# A minibinder at the surface of the BACH1 BTB domain

The starting design is a helical minibinder of 94 residues that lies against the BTB domain of the human transcription regulator BACH1, mainly through its third and fourth helices. All structures and binding outcomes described here are computed predictions, and none has been measured experimentally.

Target sequence: CDVTIFVEGQRFRAHRSVLAACSSYFHSRIVGQADGELNITLPEEVTVKGFEPLIQFAYTAKLILSK

Starting design: NPLSPKEREKIVKRRIKKAAKVLRDNGLDELADALESEDDDLSEYISTAKSMILNLIYIHLAAYEENPGVTEEEVEDDLLSEVDRLAKAIAAQN

Predicted structure:
Amino acid sequence: CDVTIFVEGQRFRAHRSVLAACSSYFHSRIVGQADGELNITLPEEVTVKGFEPLIQFAYTAKLILSK
Amino acid sequence: NPLSPKEREKIVKRRIKKAAKVLRDNGLDELADALESEDDDLSEYISTAKSMILNLIYIHLAAYEENPGVTEEEVEDDLLSEVDRLAKAIAAQN
Repeated sequence: CDVTIFVEGQRFRAHRSVLAACSSYFHSRIVGQADGELNITLPEEVTVKGFEPLIQFAYTAKLILSK
Repeated sequence: NPLSPKEREKIVKRRIKKAAKVLRDNGLDELADALESEDDDLSEYISTAKSMILNLIYIHLAAYEENPGVTEEEVEDDLLSEVDRLAKAIAAQN
């Protein structure tokens, strides 16, 4: 993992290539950054509840919702 | 692209309405209604899906605010495309 994302104070570790391929927001944040570790803090309105399944969807292309 | 709290609220409300249309176009009327509603009596499935879409909306708002090289239209189009991808995945599960 080469990216750390903060959501509601919780850390999510990820890969730039995965995030950039599935999100124009992350693509734009990555393009302007030097090589190495990248830290992104998402807006305070973003929740872990909604982010956890989003990141799983980015990695697996599968939607993991309860039930 | 700095935004005042009122400008942020206006953009978010517009994007909620447009995202709800994308959901309805994919047959997800219950989720679309939930997204446009402040109702807190939602199933866990709908509540989680709503949270995912709200997260996308706020992430794309930040993308607009932080990047002077993008237009509001470009960011909104990217958001709605991602909402459509999510909507199709949800529809495929049901």

Helix 3 forms the middle of the interface, where binder Met52 rests against target Gly50, Pro53, Leu54 and Leu63. Toward one end of that helix, binder Tyr45 and Thr48 meet target Leu65, while binder Glu44 and Ser47 make polar contacts with target Lys49. Toward the other, binder Ile59 and Ala63 touch target Tyr25. Helix 4 adds contacts with target Ser24, Phe57 and Leu63, and Arg8 of helix 1 forms a salt bridge with target Glu45.

Each round alters the best design so far and is compared with it.

## The hydrophobic center and its borders

Round 1 puts tyrosine in place of binder Met52, in helix 3. The result is a predicted loss, so methionine stays. The ring reaches target Phe57 but leaves Gly50, and binder Leu56 loses touch with target Leu54. A flexible methionine may fit this largely nonpolar patch better than a rigid ring tipped with a hydroxyl.

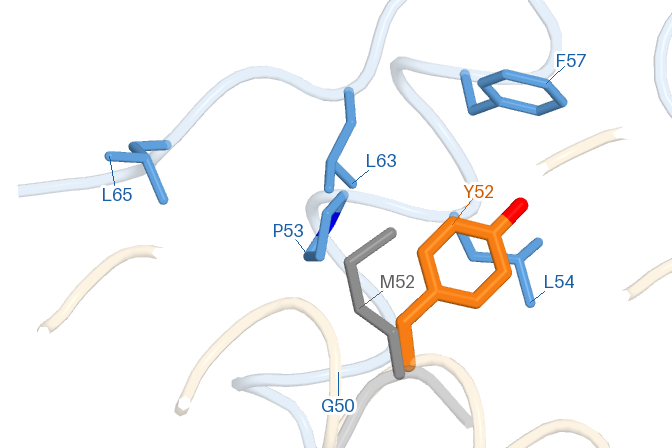
Tyrosine (orange) in place of binder Met52 (gray), with target residues including Gly50, Pro53, Leu54 and Phe57 in blue. In every panel, a dashed line is a polar contact in that particular model; some don't hold up in repeat predictions, and the text doesn't count them.

Round 2 tries leucine in place of binder Gln93, at the end of helix 4, and predicted binding is about the same. Glutamine touches target Leu63 and hydrogen bonds to its backbone. Leucine gives up that bond but touches both Leu63 and Leu65 of the target, plausibly an even trade. The change is not kept.

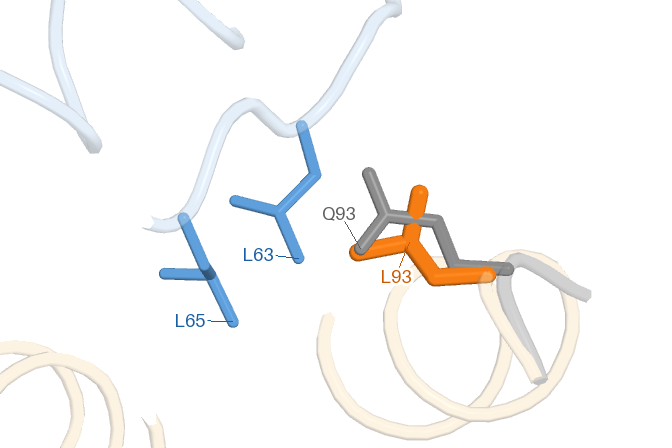
Leucine in place of binder Gln93, beside target Leu63 and Leu65.

Round 3 combines glutamate in place of binder Tyr45 with tryptophan in place of binder Arg85. The prediction hardly moves, and neither is retained. The glutamate stays against target Leu65 and adds a hydrogen bond to Ser66 in the same loop. In helix 4, the tryptophan leans on target Phe57, which arginine only grazed. Losses elsewhere, including the salt bridge from binder Glu44 to target Lys49, may offset these additions.

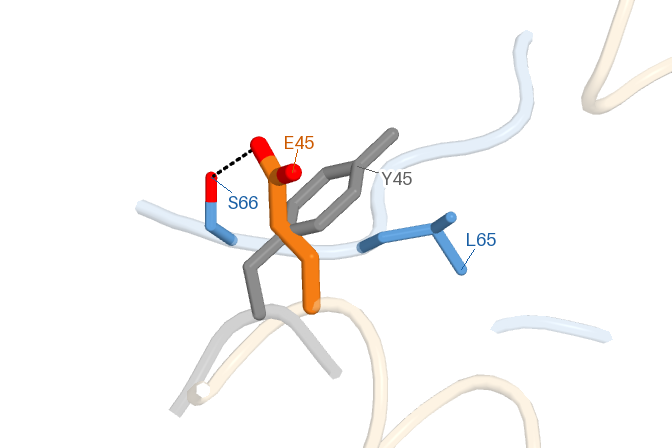
Glutamate in place of binder Tyr45, with target Leu65 and Ser66.

In round 4, helix 3 receives phenylalanine in place of Met52 and isoleucine in place of Ala62. The pair is predicted to be neutral and is set aside. Like tyrosine, phenylalanine exchanges target Gly50 for Phe57. Isoleucine keeps alanine's contact with target Pro43 and extends to Tyr25 and Leu42. Either a ring without a hydroxyl is better tolerated here, or the isoleucine makes up for it.

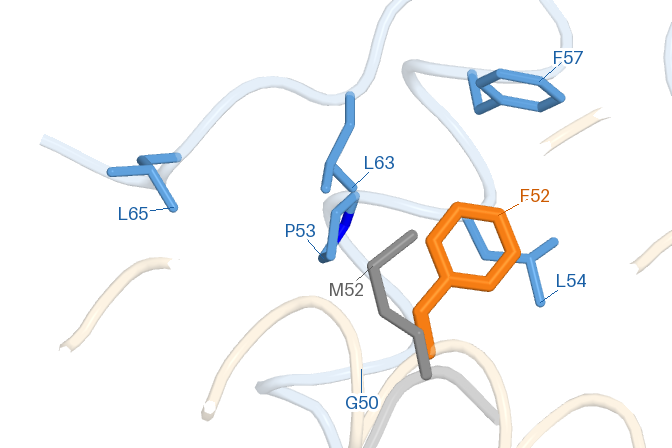
Phenylalanine in place of binder Met52, among target Pro53, Leu54, Phe57 and Leu63.

## The rim of the interface

Round 5 introduces lysine in place of Ser47 and glutamate in place of Ala62, both in binder helix 3. A slight predicted loss follows, and both are dropped. Serine's hydrogen bond to target Lys49 disappears, and the new lysine scarcely meets that residue, as might be expected of like charges. The glutamate forms a salt bridge with target Arg29, but binder Glu66 loses its own, so the arginine merely switches partners.

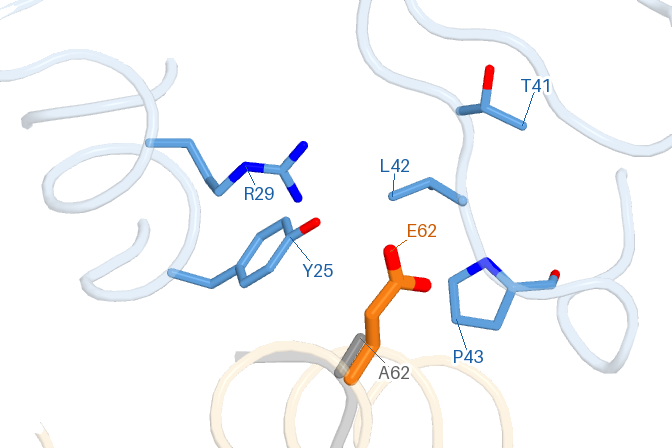
Glutamate in place of binder Ala62, near target Tyr25, Arg29 and Pro43.

With serine in place of binder Tyr45, round 6 leaves predicted binding essentially unchanged, and tyrosine remains. The small side chain still touches target Leu65, which suggests that this end of helix 3 does not depend on an aromatic ring.

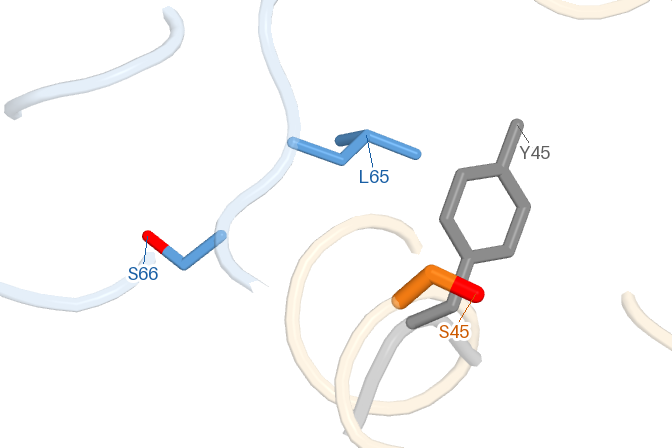
Serine in place of binder Tyr45, next to target Leu65 and Ser66.

Round 7 gives the binder tyrosine in place of Glu66 and histidine in place of Asp78. There is no clear predicted gain or loss, and neither is adopted. In helix 3, a salt bridge to target Arg29 gives way to contact with target Tyr25. In helix 4, a hydrogen bond to target Ser24 gives way to contact with target Ser23. These polar links appear replaceable, at least together.

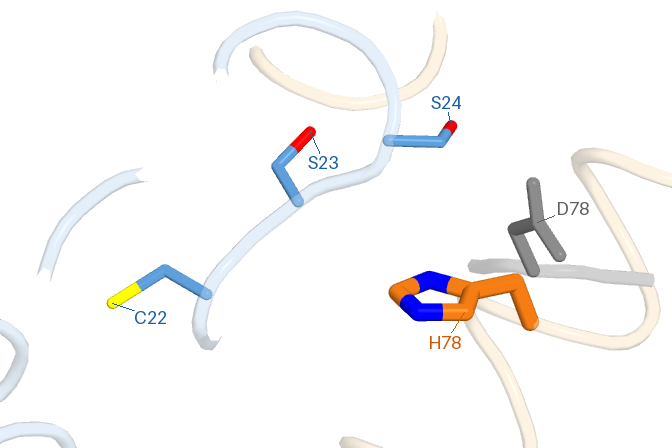
Histidine in place of binder Asp78, alongside target Cys22, Ser23 and Ser24.

Round 8 pairs asparagine in place of Asp78 with leucine in place of Gln93, both in binder helix 4. The prediction stays level, so the pair is left behind. Asparagine touches target Ser24 without aspartate's hydrogen bond, and leucine again trades a backbone bond for contact with target Leu65. Neither hydrogen bond seems essential when other contacts remain.

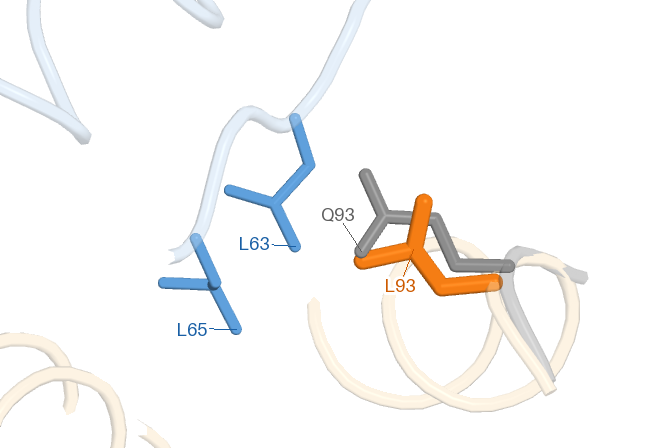
Leucine in place of binder Gln93, shown with target Leu63 and Leu65.

Round 9 places glutamine in place of Glu66, serine in place of Asn67 and valine in place of Ile90 in the binder. Together they bring a predicted loss, and the starting design remains the best so far. Glutamine replaces the salt bridge with hydrogen bonds to target Tyr25 and Arg29. Serine, in the loop after helix 3, loses asparagine's faint touch on target Ser28. The shorter valine in helix 4 still reaches target Leu63, but binder Gln93 no longer rests against it. Several small costs may be adding up, with none isolated.

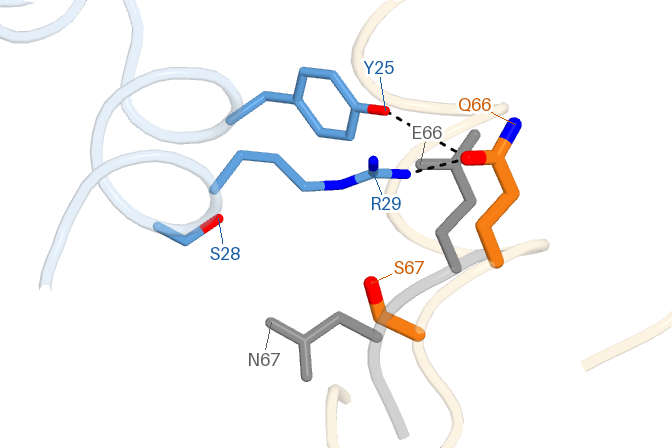
Glutamine in place of binder Glu66 and serine in place of binder Asn67, near target Tyr25, Ser28 and Arg29.

## Along helix 3, from target Leu65 to Tyr25

Round 10 tries lysine in place of binder Arg8, threonine in place of binder Tyr45 and serine in place of binder Asn55. This yields a slight predicted gain, and all are carried forward. Lysine loses the salt bridge from helix 1 to target Glu45. Serine, midway along helix 3, keeps target Gly50 but gives up close contact with Val46 and the hydrogen bond to the Thr47 backbone. Threonine stays on target Leu65, whose backbone gains a hydrogen bond from binder Thr48. With so much lost, the contacts do not readily explain the gain.

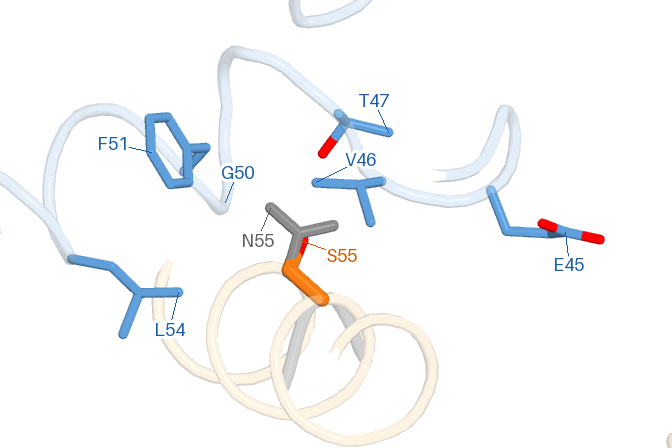
Serine in place of binder Asn55, facing target Val46, Thr47 and Gly50.

Round 11 puts tyrosine in place of Thr45 and leucine in place of Ala63, toward opposite ends of binder helix 3. The outcome is a predicted gain, making this the best design so far. Tyrosine touches target Leu65, as threonine did. Leucine covers target Ser24 as well as Tyr25, where alanine reached only the tyrosine. Nearby, binder Ala62 now meets target Tyr25 and binder Asn67 hydrogen bonds to target Ser28. Since binder position 45 has been tolerant, fuller nonpolar cover of the target's ring is the likelier cause, though the leucine is not tested alone.

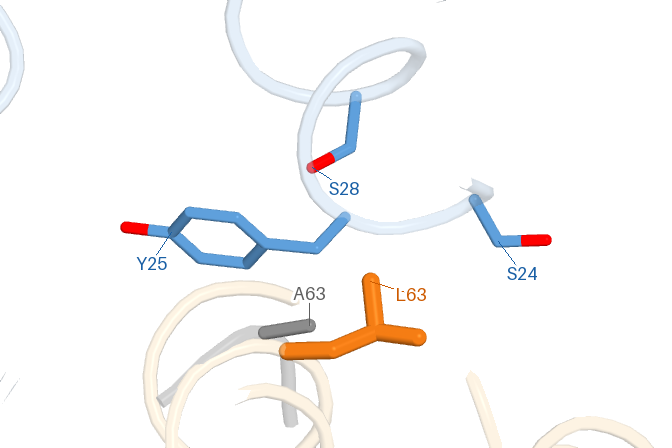
Leucine in place of binder Ala63, with target Ser24, Tyr25 and Ser28.

In round 12, binder helix 3 takes tyrosine in place of Leu56 and threonine in place of Leu63. The predicted loss is large, and both leucines stay. The tyrosine still meets target Leu54, but threonine loses target Ser24 and only brushes Tyr25. Binder Met52 also parts from target Gly50. Uncovering target Tyr25, crowding the center with a bulky polar ring, or both could be responsible.

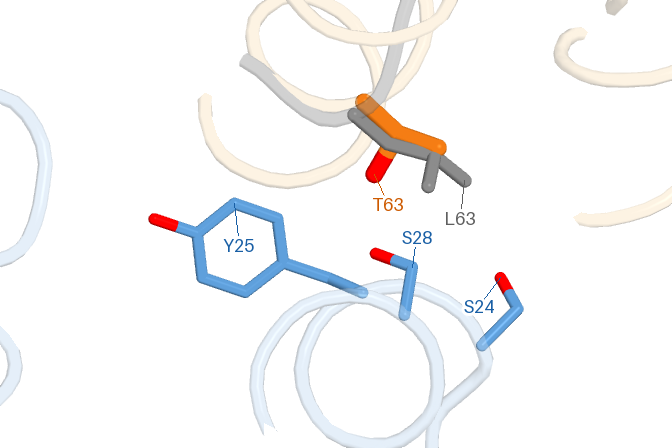
Threonine in place of binder Leu63, with target Ser24, Tyr25 and Ser28.

Round 13 tests asparagine in place of Tyr58 and arginine in place of Leu63 on the same binder helix. It ends in a predicted loss and is discarded. Asparagine retains contact with target Glu45. Arginine still lies against target Ser24 and Tyr25 and hydrogen bonds to the serine, while binder Asp78 loses its bond there. The contacts give no clear explanation, although partly burying a charge or removing the binder's broad ring could each be costly.

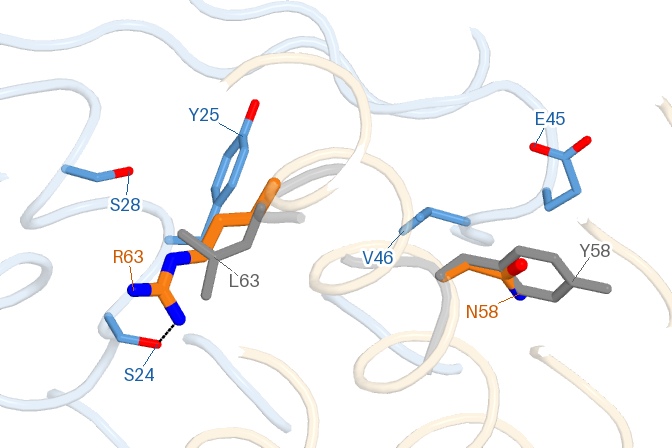
Arginine in place of binder Leu63 and asparagine in place of binder Tyr58, with target Ser24, Tyr25 and Glu45.

## The surface around target Val46 and Gly50

Round 14 makes a single change, phenylalanine in place of binder Ser55, for a predicted gain that is carried forward. Serine only skims this part of the target, whereas the ring settles against target Leu42, Val46, Gly50, Phe51 and Leu54. Binder Ile59 also gains contact with target Leu42 and Pro43. Here the credit belongs to one change, which probably works by filling a hydrophobic hollow.

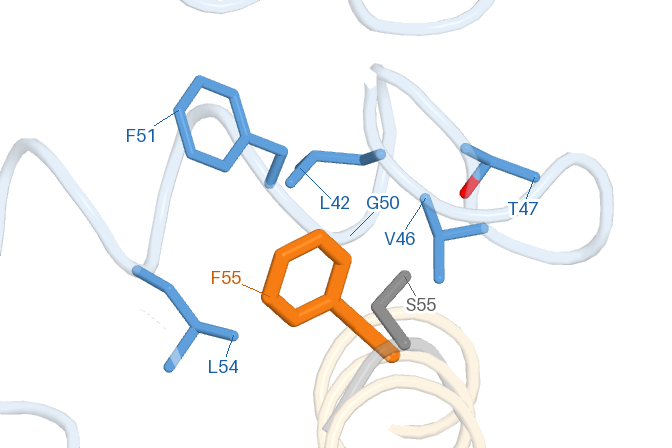
Phenylalanine in place of binder Ser55, among target Leu42, Val46, Gly50, Phe51 and Leu54.

Round 15 brings leucine in place of Ala49 and asparagine in place of Phe55 to binder helix 3. A slight predicted gain makes this the best design so far. Where alanine hardly reached target Leu65, leucine lies against both Leu63 and Leu65 of the target, and binder Leu86 gains contact with target Phe57. Asparagine covers less surface than the ring but restores the hydrogen bond to the backbone of target Thr47. The new packing and that bond may together outweigh the ring, so this does not show that asparagine alone beats phenylalanine.

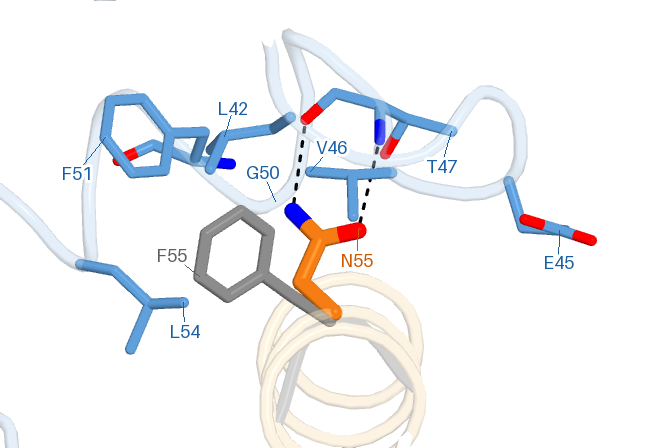
Asparagine in place of binder Phe55, near target Val46, Thr47 and Gly50.

Alanine in place of binder Ser51, in round 16, makes no appreciable predicted difference and is not kept. Either side chain touches target Lys49 from helix 3, suggesting that the hydroxyl contributes little.

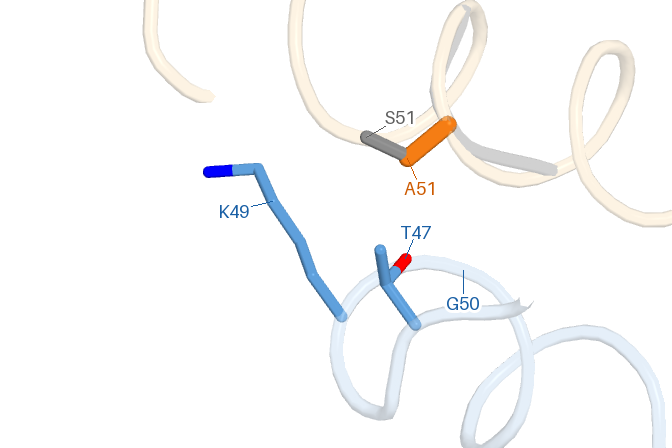
Alanine in place of binder Ser51, beside target Thr47, Lys49 and Gly50.

Round 17 changes binder helix 1, with arginine in place of Lys8 and phenylalanine in place of Arg15. The pair gives a slight predicted gain and is kept. Arginine recovers the salt bridge to target Glu45, perhaps because its longer, forked side chain engages the carboxylate more readily than lysine. Binder position 15 has no lasting target contact before or after, so contacts cannot explain any share it has in the gain.

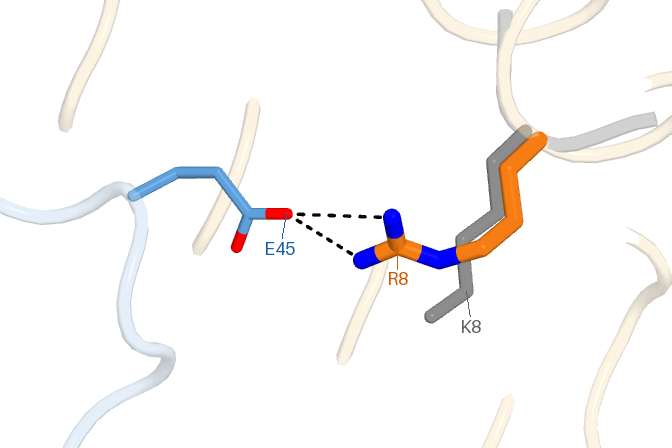
Arginine in place of binder Lys8, with target Glu45.

## The interface as a whole

The design from round 17 is the best overall, with a large predicted gain over the start and a confidently modelled interface. Binder positions 8, 45 and 55 have returned to their original residues, leaving phenylalanine in place of Arg15 and leucines in place of Ala49 and Ala63.

Final design: NPLSPKEREKIVKRFIKKAAKVLRDNGLDELADALESEDDDLSEYISTLKSMILNLIYIHLALYEENPGVTEEEVEDDLLSEVDRLAKAIAAQN

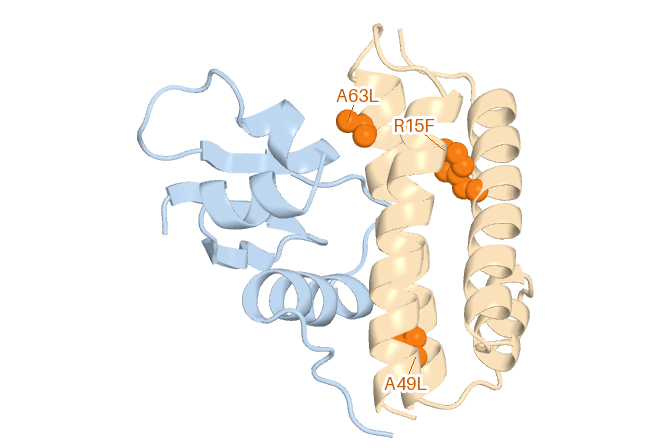
The final complex, with the target pale blue, the binder pale orange and side chains that differ from the start as orange spheres.

The predictions favor a helix 3 that covers the target's nonpolar patches with hydrophobic side chains. Binder Leu49 faces target Leu63 and Leu65, and binder Leu63 covers target Ser24 and Tyr25, though each arrives alongside another change. Between them, binder Met52 and Leu56 hold the center around target Leu54. Binder position 55 can take phenylalanine, which is predicted to bind better than serine, or asparagine, which bonds to the target backbone. In support, binder Leu86, Ala89 and Ile90 cover target Phe57 and Leu63, and binder Arg8 pairs with target Glu45.

Binder positions 45, 51, 78 and 93 appear tolerant, and rearranging polar contacts at the rim offers little predicted benefit. The predictions disfavor tyrosine at binder position 52. On the weaker evidence of combined changes, they also argue against tyrosine at binder position 56, a short polar or charged residue at 63, lysine at 47, and shrinking binder Tyr58 or Ile90.